Client: A tyrosine stands out on the last helix of my target, the ERCC4 domain-containing protein EP364R. How does my nanobody meet that site?

Target: MEELISSIVILVDTREKVNSHITDYFDRKEIKYKKKALSYGDYSFMIPANEKLGILRDLYFTNSCVIERKASLEEISGNLTKERDRFEKELCLAPKTKVLLIENASYEDIAIGNYDTKYNRKSFIASIHSFWFKYNIPVMFMPNNQYSGLFIREYFEYFLKNYLR

Starting nanobody: QVQLVESGGGLVQPGGSLRLSCAASGFFFLLFEMNWVRQPPGKGLEWVSGINHNGSTITYADSVEGRFTIIRDNDKKMVYLQMTSLKTEDTAVYYCARYPFFADDSGEDHEGQGTQVTVSS

The two are predicted to dock like this:
Amino acid sequence: MEELISSIVILVDTREKVNSHITDYFDRKEIKYKKKALSYGDYSFMIPANEKLGILRDLYFTNSCVIERKASLEEISGNLTKERDRFEKELCLAPKTKVLLIENASYEDIAIGNYDTKYNRKSFIASIHSFWFKYNIPVMFMPNNQYSGLFIREYFEYFLKNYLR
Amino acid sequence: QVQLVESGGGLVQPGGSLRLSCAASGFFFLLFEMNWVRQPPGKGLEWVSGINHNGSTITYADSVEGRFTIIRDNDKKMVYLQMTSLKTEDTAVYYCARYPFFADDSGEDHEGQGTQVTVSS
Repeated sequence: MEELISSIVILVDTREKVNSHITDYFDRKEIKYKKKALSYGDYSFMIPANEKLGILRDLYFTNSCVIERKASLEEISGNLTKERDRFEKELCLAPKTKVLLIENASYEDIAIGNYDTKYNRKSFIASIHSFWFKYNIPVMFMPNNQYSGLFIREYFEYFLKNYLR
Repeated sequence: QVQLVESGGGLVQPGGSLRLSCAASGFFFLLFEMNWVRQPPGKGLEWVSGINHNGSTITYADSVEGRFTIIRDNDKKMVYLQMTSLKTEDTAVYYCARYPFFADDSGEDHEGQGTQVTVSS
């Protein structure tokens, strides 16, 4: 179990931008990661081939477990207004196990309108909850984005642990 | 070393029953979806049945649905194929195969040596 879990390699989508706070965390903690074009989400993981573990080829979980990252309420506000149809289509096609990571934000920020867009706060809240149930995408707010790397690593670790019991 | 060892094949009459077993070793059994595939005489490989890691998703080829049952025992690292109402068309070498579960490039990455099933009167 421990050797398998330590073999996790985080996959960072090639289109992921402004994420040095995450990759710096991975570097400091010696967490393995590499860039790969992902069909869904911004982060996923793989398990490398390992003869000791009886893993004969690299195992990619990019269609099984993903993280969708939004750097701000301003970013996701655009997805929920101008790009709503496209964003909903992407969520509909995404893997069953997924999470929406919203950095530099809290639920309170939405509730009191503490964001720099014209998107109505009641509509914003409604969209967050509606998407949670409609697309099976829970939301994780990360008010301090220095913990985003920790969240990403733990999310994939515990996905695999719970699958293997 | 990854091993899958099939057993339980033999000669049976049409309408009869047979239970195939597959013993797995050398890998994290729960990481893999398990399948039965068969090769009839002079033909290519044909998928028969599959079962996911915890048994919650079970699938069958149309030709065997209702007659065959796939069973997985994670404690014993065993896969079974209970075959009933056997037909001459079921004559084949049956292989136990593992498929990486959740892997994007789905497909068999290891199979056993097979066990012969012959259905004839």

Consultant: All structures and outcomes here are computed predictions about the interface, not measurements. Numbering is sequential along each chain. The tyrosine, Tyr163, meets binder Leu30, His53, Phe101 and Phe102. The binder's CDR1 loop covers nearby hydrophobic residues, while CDR3 follows the target loop from Gly54 to Asn63.

Client: What happens with binder Phe27 to Leu?

Consultant: The predicted effect is strongly negative. In CDR1, Phe27 rests against target Gly54, and with leucine no reliable pose emerges. A flat ring probably covers glycine's exposed backbone better.

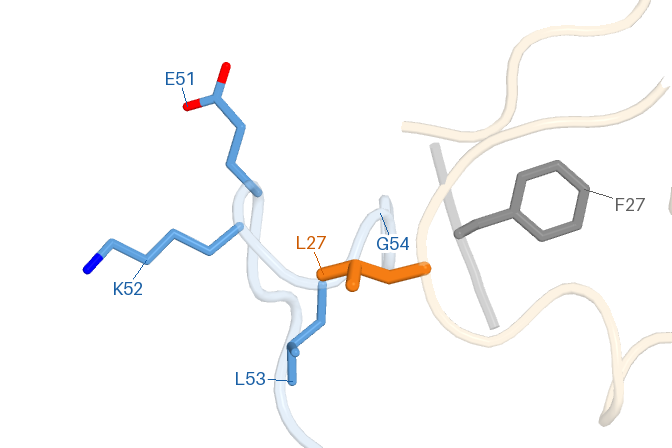
Phe27 to Leu, overlaid on the earlier pose near target Leu53 and Gly54, with the old side chain gray, the new orange and target residues blue. Throughout, dashed lines are the polar contacts of just the one model drawn; the discussion ignores those that don't recur across predictions.

Client: And binder Leu31 to Phe?

Consultant: Predicted affinity falls. Leu31 nestles among target Ile55, Leu59 and Leu164, whereas the variant cannot be placed with confidence. Phenylalanine is also hydrophobic, so size or shape may be the problem.

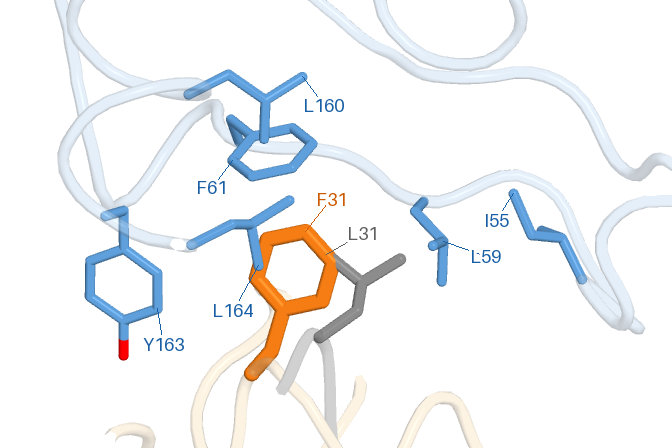
Leu31 to Phe among target Ile55, Leu59 and Leu164.

Client: What about Leu31 to Gln?

Consultant: A large predicted loss, again without a dependable pose. Those hydrophobic target side chains presumably offer a buried amide no hydrogen-bond partners.

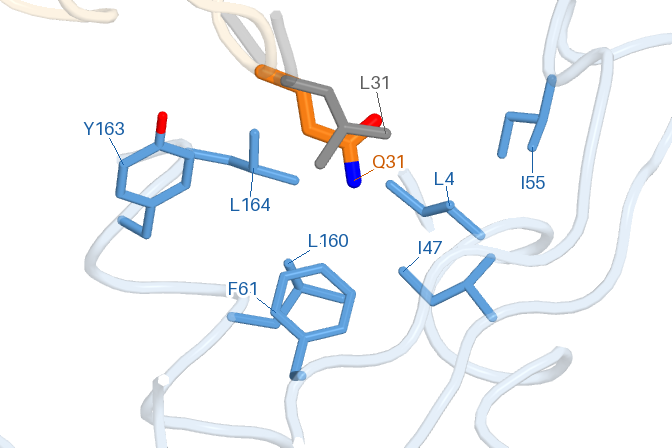
Leu31 to Gln, overlaid on the earlier pose near target Ile55 and Leu164.

Client: How does binder Phe101 to Pro fare?

Consultant: It brings a predicted gain and becomes the incumbent, the design that further replacements build on. This CDR3 position trades target Tyr163 for Leu59, which binder Pro100 relinquishes. Binder His53 shifts its hydrogen bond to Tyr163's backbone, and binder Asp104 loses one to target Thr62. Proline may stiffen the loop in a useful shape.

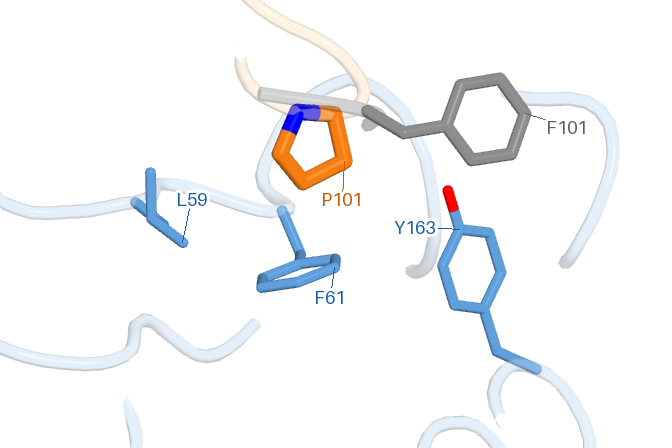
Phe101 to Pro beside target Leu59, Phe61 and Tyr163.

Client: Suppose the binder takes Phe28 to Glu, Leu31 to Asp and His53 to Met together?

Consultant: Predicted affinity falls sharply. Phe28 had covered target Met1 and Leu4, Leu31 the hydrophobic patch, and His53 Tyr163; now the pose is uncertain. Burying acids is plausibly costly, but this trial cannot apportion blame.

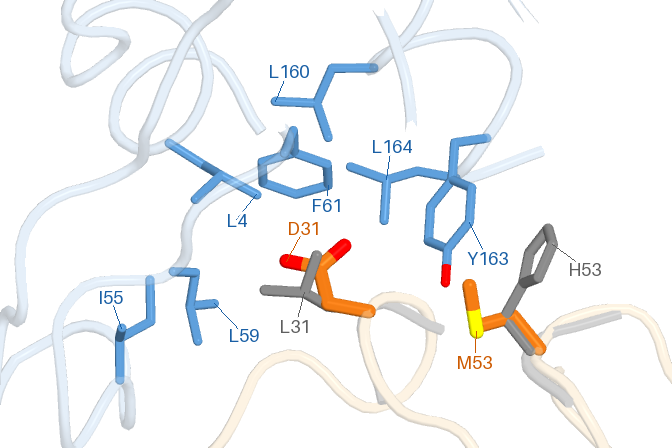
Leu31 to Asp and His53 to Met, overlaid on the earlier pose near target Leu59, Tyr163 and Leu164.

Client: And Phe28 to Leu, Leu31 to Tyr and Phe32 to Met, all in CDR1?

Consultant: The predicted loss is large. No trustworthy pose replaces the hydrophobic packing of Phe28 and Leu31, or Phe32's light touch on target Gly54 and Leu59. Tyrosine may crowd position 31, though its effect is not isolated.

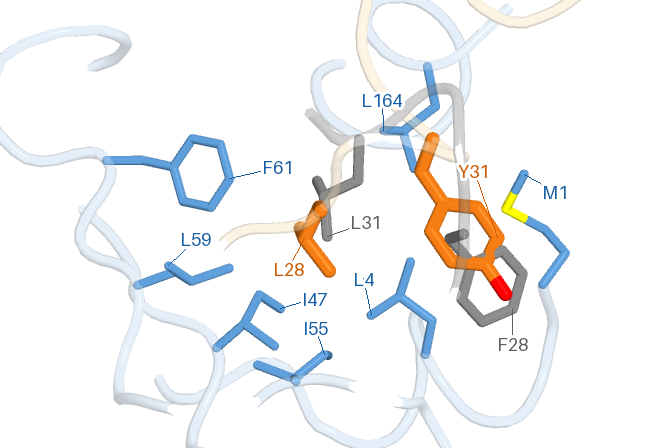
Leu31 to Tyr and Phe28 to Leu near target Met1, Leu4, Ile55 and Leu164.

Client: What does His53 to Asn do in CDR2?

Consultant: The predicted effect is positive, and Asn53 joins Pro101 in the incumbent. Like histidine, it lies against target Tyr163 and hydrogen-bonds to its backbone. Binder Leu31's backbone also gains a bond to that tyrosine. The smaller amide may let both loops settle more snugly.

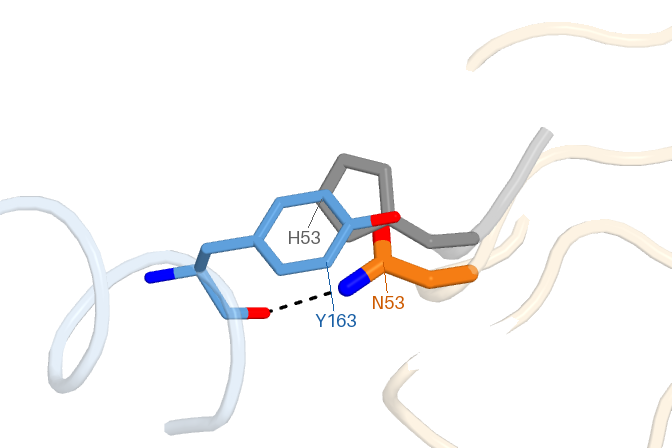
His53 to Asn beside target Tyr163.

Client: What of Phe102 to Thr, Ala103 to Glu and Glu108 to Lys in CDR3?

Consultant: Predicted affinity rises, so all three carry forward. Phe102 touched target Phe61, Ser64, Phe159 and Tyr163, while threonine sits against Tyr60 and Phe61. Binder positions 103 and 108 make no consistent contact before or after. These contacts do not explain the gain or single out a replacement.

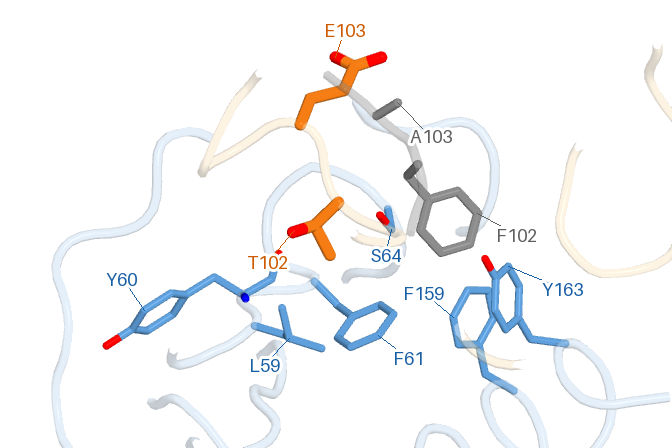
Phe102 to Thr and Ala103 to Glu near target Tyr60, Phe61 and Tyr163.

Client: How about binder Phe28 to Ile, Glu33 to Asp and Pro100 to Gly?

Consultant: A predicted gain, and the incumbent takes all three. Phe28 had reached target Met1, Leu4, Leu164 and the Leu53 backbone; isoleucine keeps only Leu4. Asp33 newly grazes target Tyr163, and position 100 still brushes Leu59.

Around them, binder Leu31 swaps its hydrogen bond to Tyr163 for packing, and Phe32 settles onto Leu59. Binder Pro101 leaves Tyr163 and bonds backbone to backbone with target Tyr60, which binder Thr102 releases. This rearrangement may explain the gain, but credit belongs to the group.

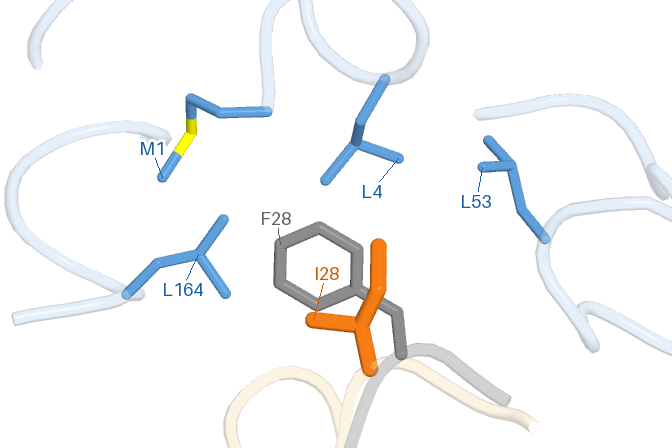
Phe28 to Ile near target Met1, Leu4, Leu53 and Leu164.

Client: And binder Phe32 to Tyr?

Consultant: Predicted affinity rises, and Tyr32 stays. Either ring leans on target Leu59, and the hydroxyl has no evident target partner. The backbone of binder Thr102 gains a hydrogen bond to target Asn63, while that of Gly107 loses one to target Arg57. The benefit may be indirect.

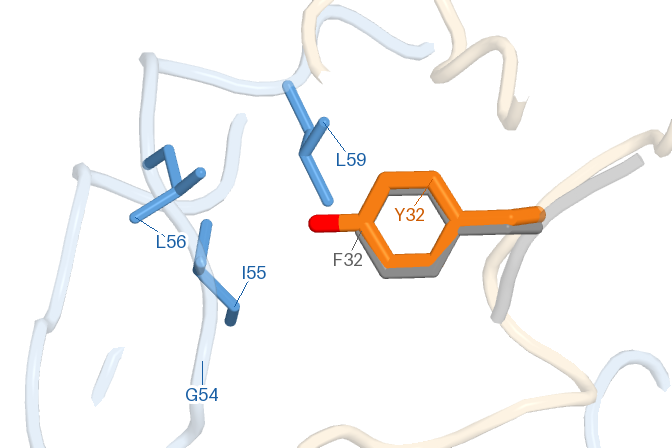
Phe32 to Tyr beside target Gly54, Ile55, Leu56 and Leu59.

Client: What follows from binder Leu31 to Lys?

Consultant: A strongly negative predicted effect. Leucine now contacts target Leu4 as well as Ile55, Leu59 and Leu164, and lysine leaves no convincing pose. Stripping water from a charge to bury it there is probably too expensive.

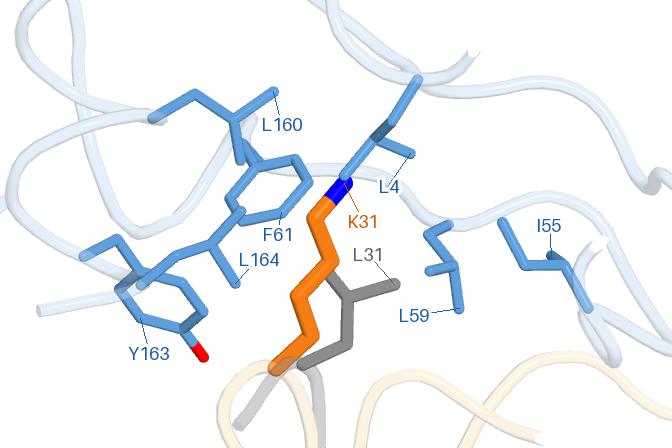
Leu31 to Lys, overlaid on the earlier pose among target Leu4, Ile55, Leu59 and Leu164.

Client: And binder Asn53 to Tyr?

Consultant: This trial gives a predicted loss. Tyrosine still touches target Tyr163 but lacks the bond to its backbone, and binder Thr102's bond to target Asn63 disappears. Histidine and asparagine both supplied a hydrogen bond here, suggesting that packing alone is a poorer substitute.

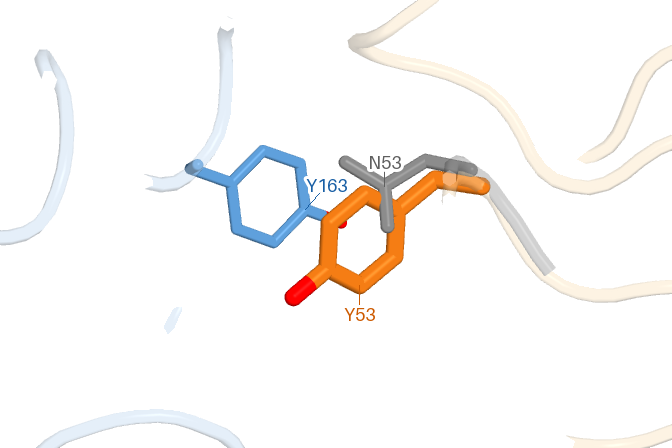
Asn53 to Tyr beside target Tyr163.

Client: Where does binder Lys108 to Tyr lead?

Consultant: Predicted affinity falls. Lysine only skims target Arg57, whereas Tyr108's backbone bonds to it, and binder Thr102 and Ser106 engage it too. However, binder Arg98 comes off target Leu56, and hydrogen bonds to target Thr62 and Asn63 are lost. Those losses may outweigh the additions.

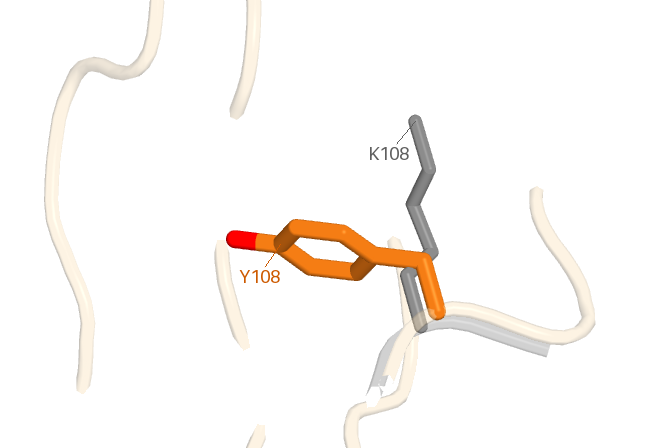
Lys108 to Tyr, with no target residue near enough to draw.

Client: What about binder Glu103 to Thr?

Consultant: The predicted loss is large. Although it arrived without stable contacts, Glu103 in the incumbent forms a salt bridge with target Lys36, lies against Tyr60, and hydrogen-bonds to Thr62 and, through its backbone, Asn63. Threonine keeps none of this, and the backbone bonds of binder Pro101 and Thr102 go too. Glutamate's reach and charge appear to anchor the loop.

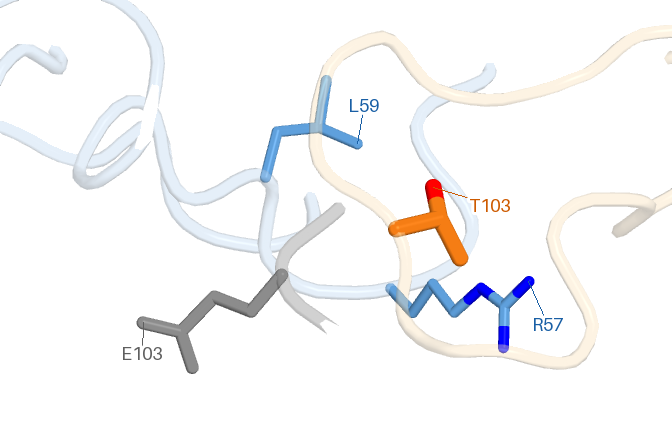
Glu103 to Thr near target Arg57 and Leu59, with the old binder overlaid on the new pose.

Client: And binder Asp105 to Gly?

Consultant: The predicted effect is about neutral, so the incumbent keeps aspartate. Its salt bridge with target Arg57 gives way to a glancing contact with Asn63. Binder Glu103 gains packing against target Lys36, while bonds to target Thr62 and Asn63 drop out. The bridge may contribute little, or the changes may cancel.

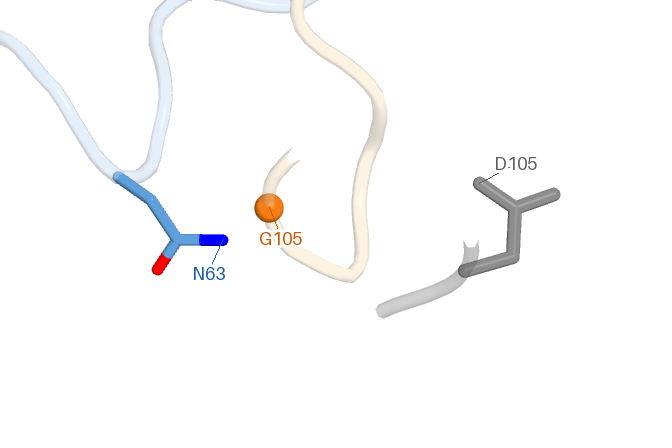
Asp105 to Gly near target Asn63, with the old binder overlaid on the new pose.

Client: Which design comes out best overall?

Consultant: The incumbent established by Phe32 to Tyr, which also carries Ile28, Asp33, Asn53, Gly100, Pro101, Thr102, Glu103 and Lys108. Its predicted gain over the start is large, and its interface is modelled with confidence.

Final nanobody: QVQLVESGGGLVQPGGSLRLSCAASGFIFLLYDMNWVRQPPGKGLEWVSGINNNGSTITYADSVEGRFTIIRDNDKKMVYLQMTSLKTEDTAVYYCARYGPTEDDSGKDHEGQGTQVTVSS

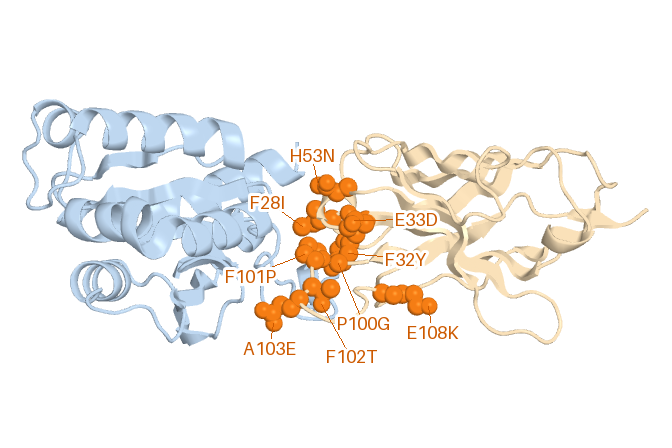
The final complex, with the target pale blue, the binder pale orange and side chains that differ from the start as orange spheres.

Client: So what does this target want from a binder?

Consultant: The predictions favor leucine at binder position 31 for the hydrophobic patch, phenylalanine at 27 over target Gly54, and tyrosine at 32 against Leu59. They favor a compact hydrogen-bonding side chain at 53 for target Tyr163, proline at 101 beside target Leu59 through Phe61, and glutamate at 103 reaching target Lys36 and Thr62. Binder position 105 looks more forgiving. They disfavor polar, charged or aromatic replacements at 31, leucine at 27, tyrosine at 53 or 108, and trading the long acid at 103 for threonine.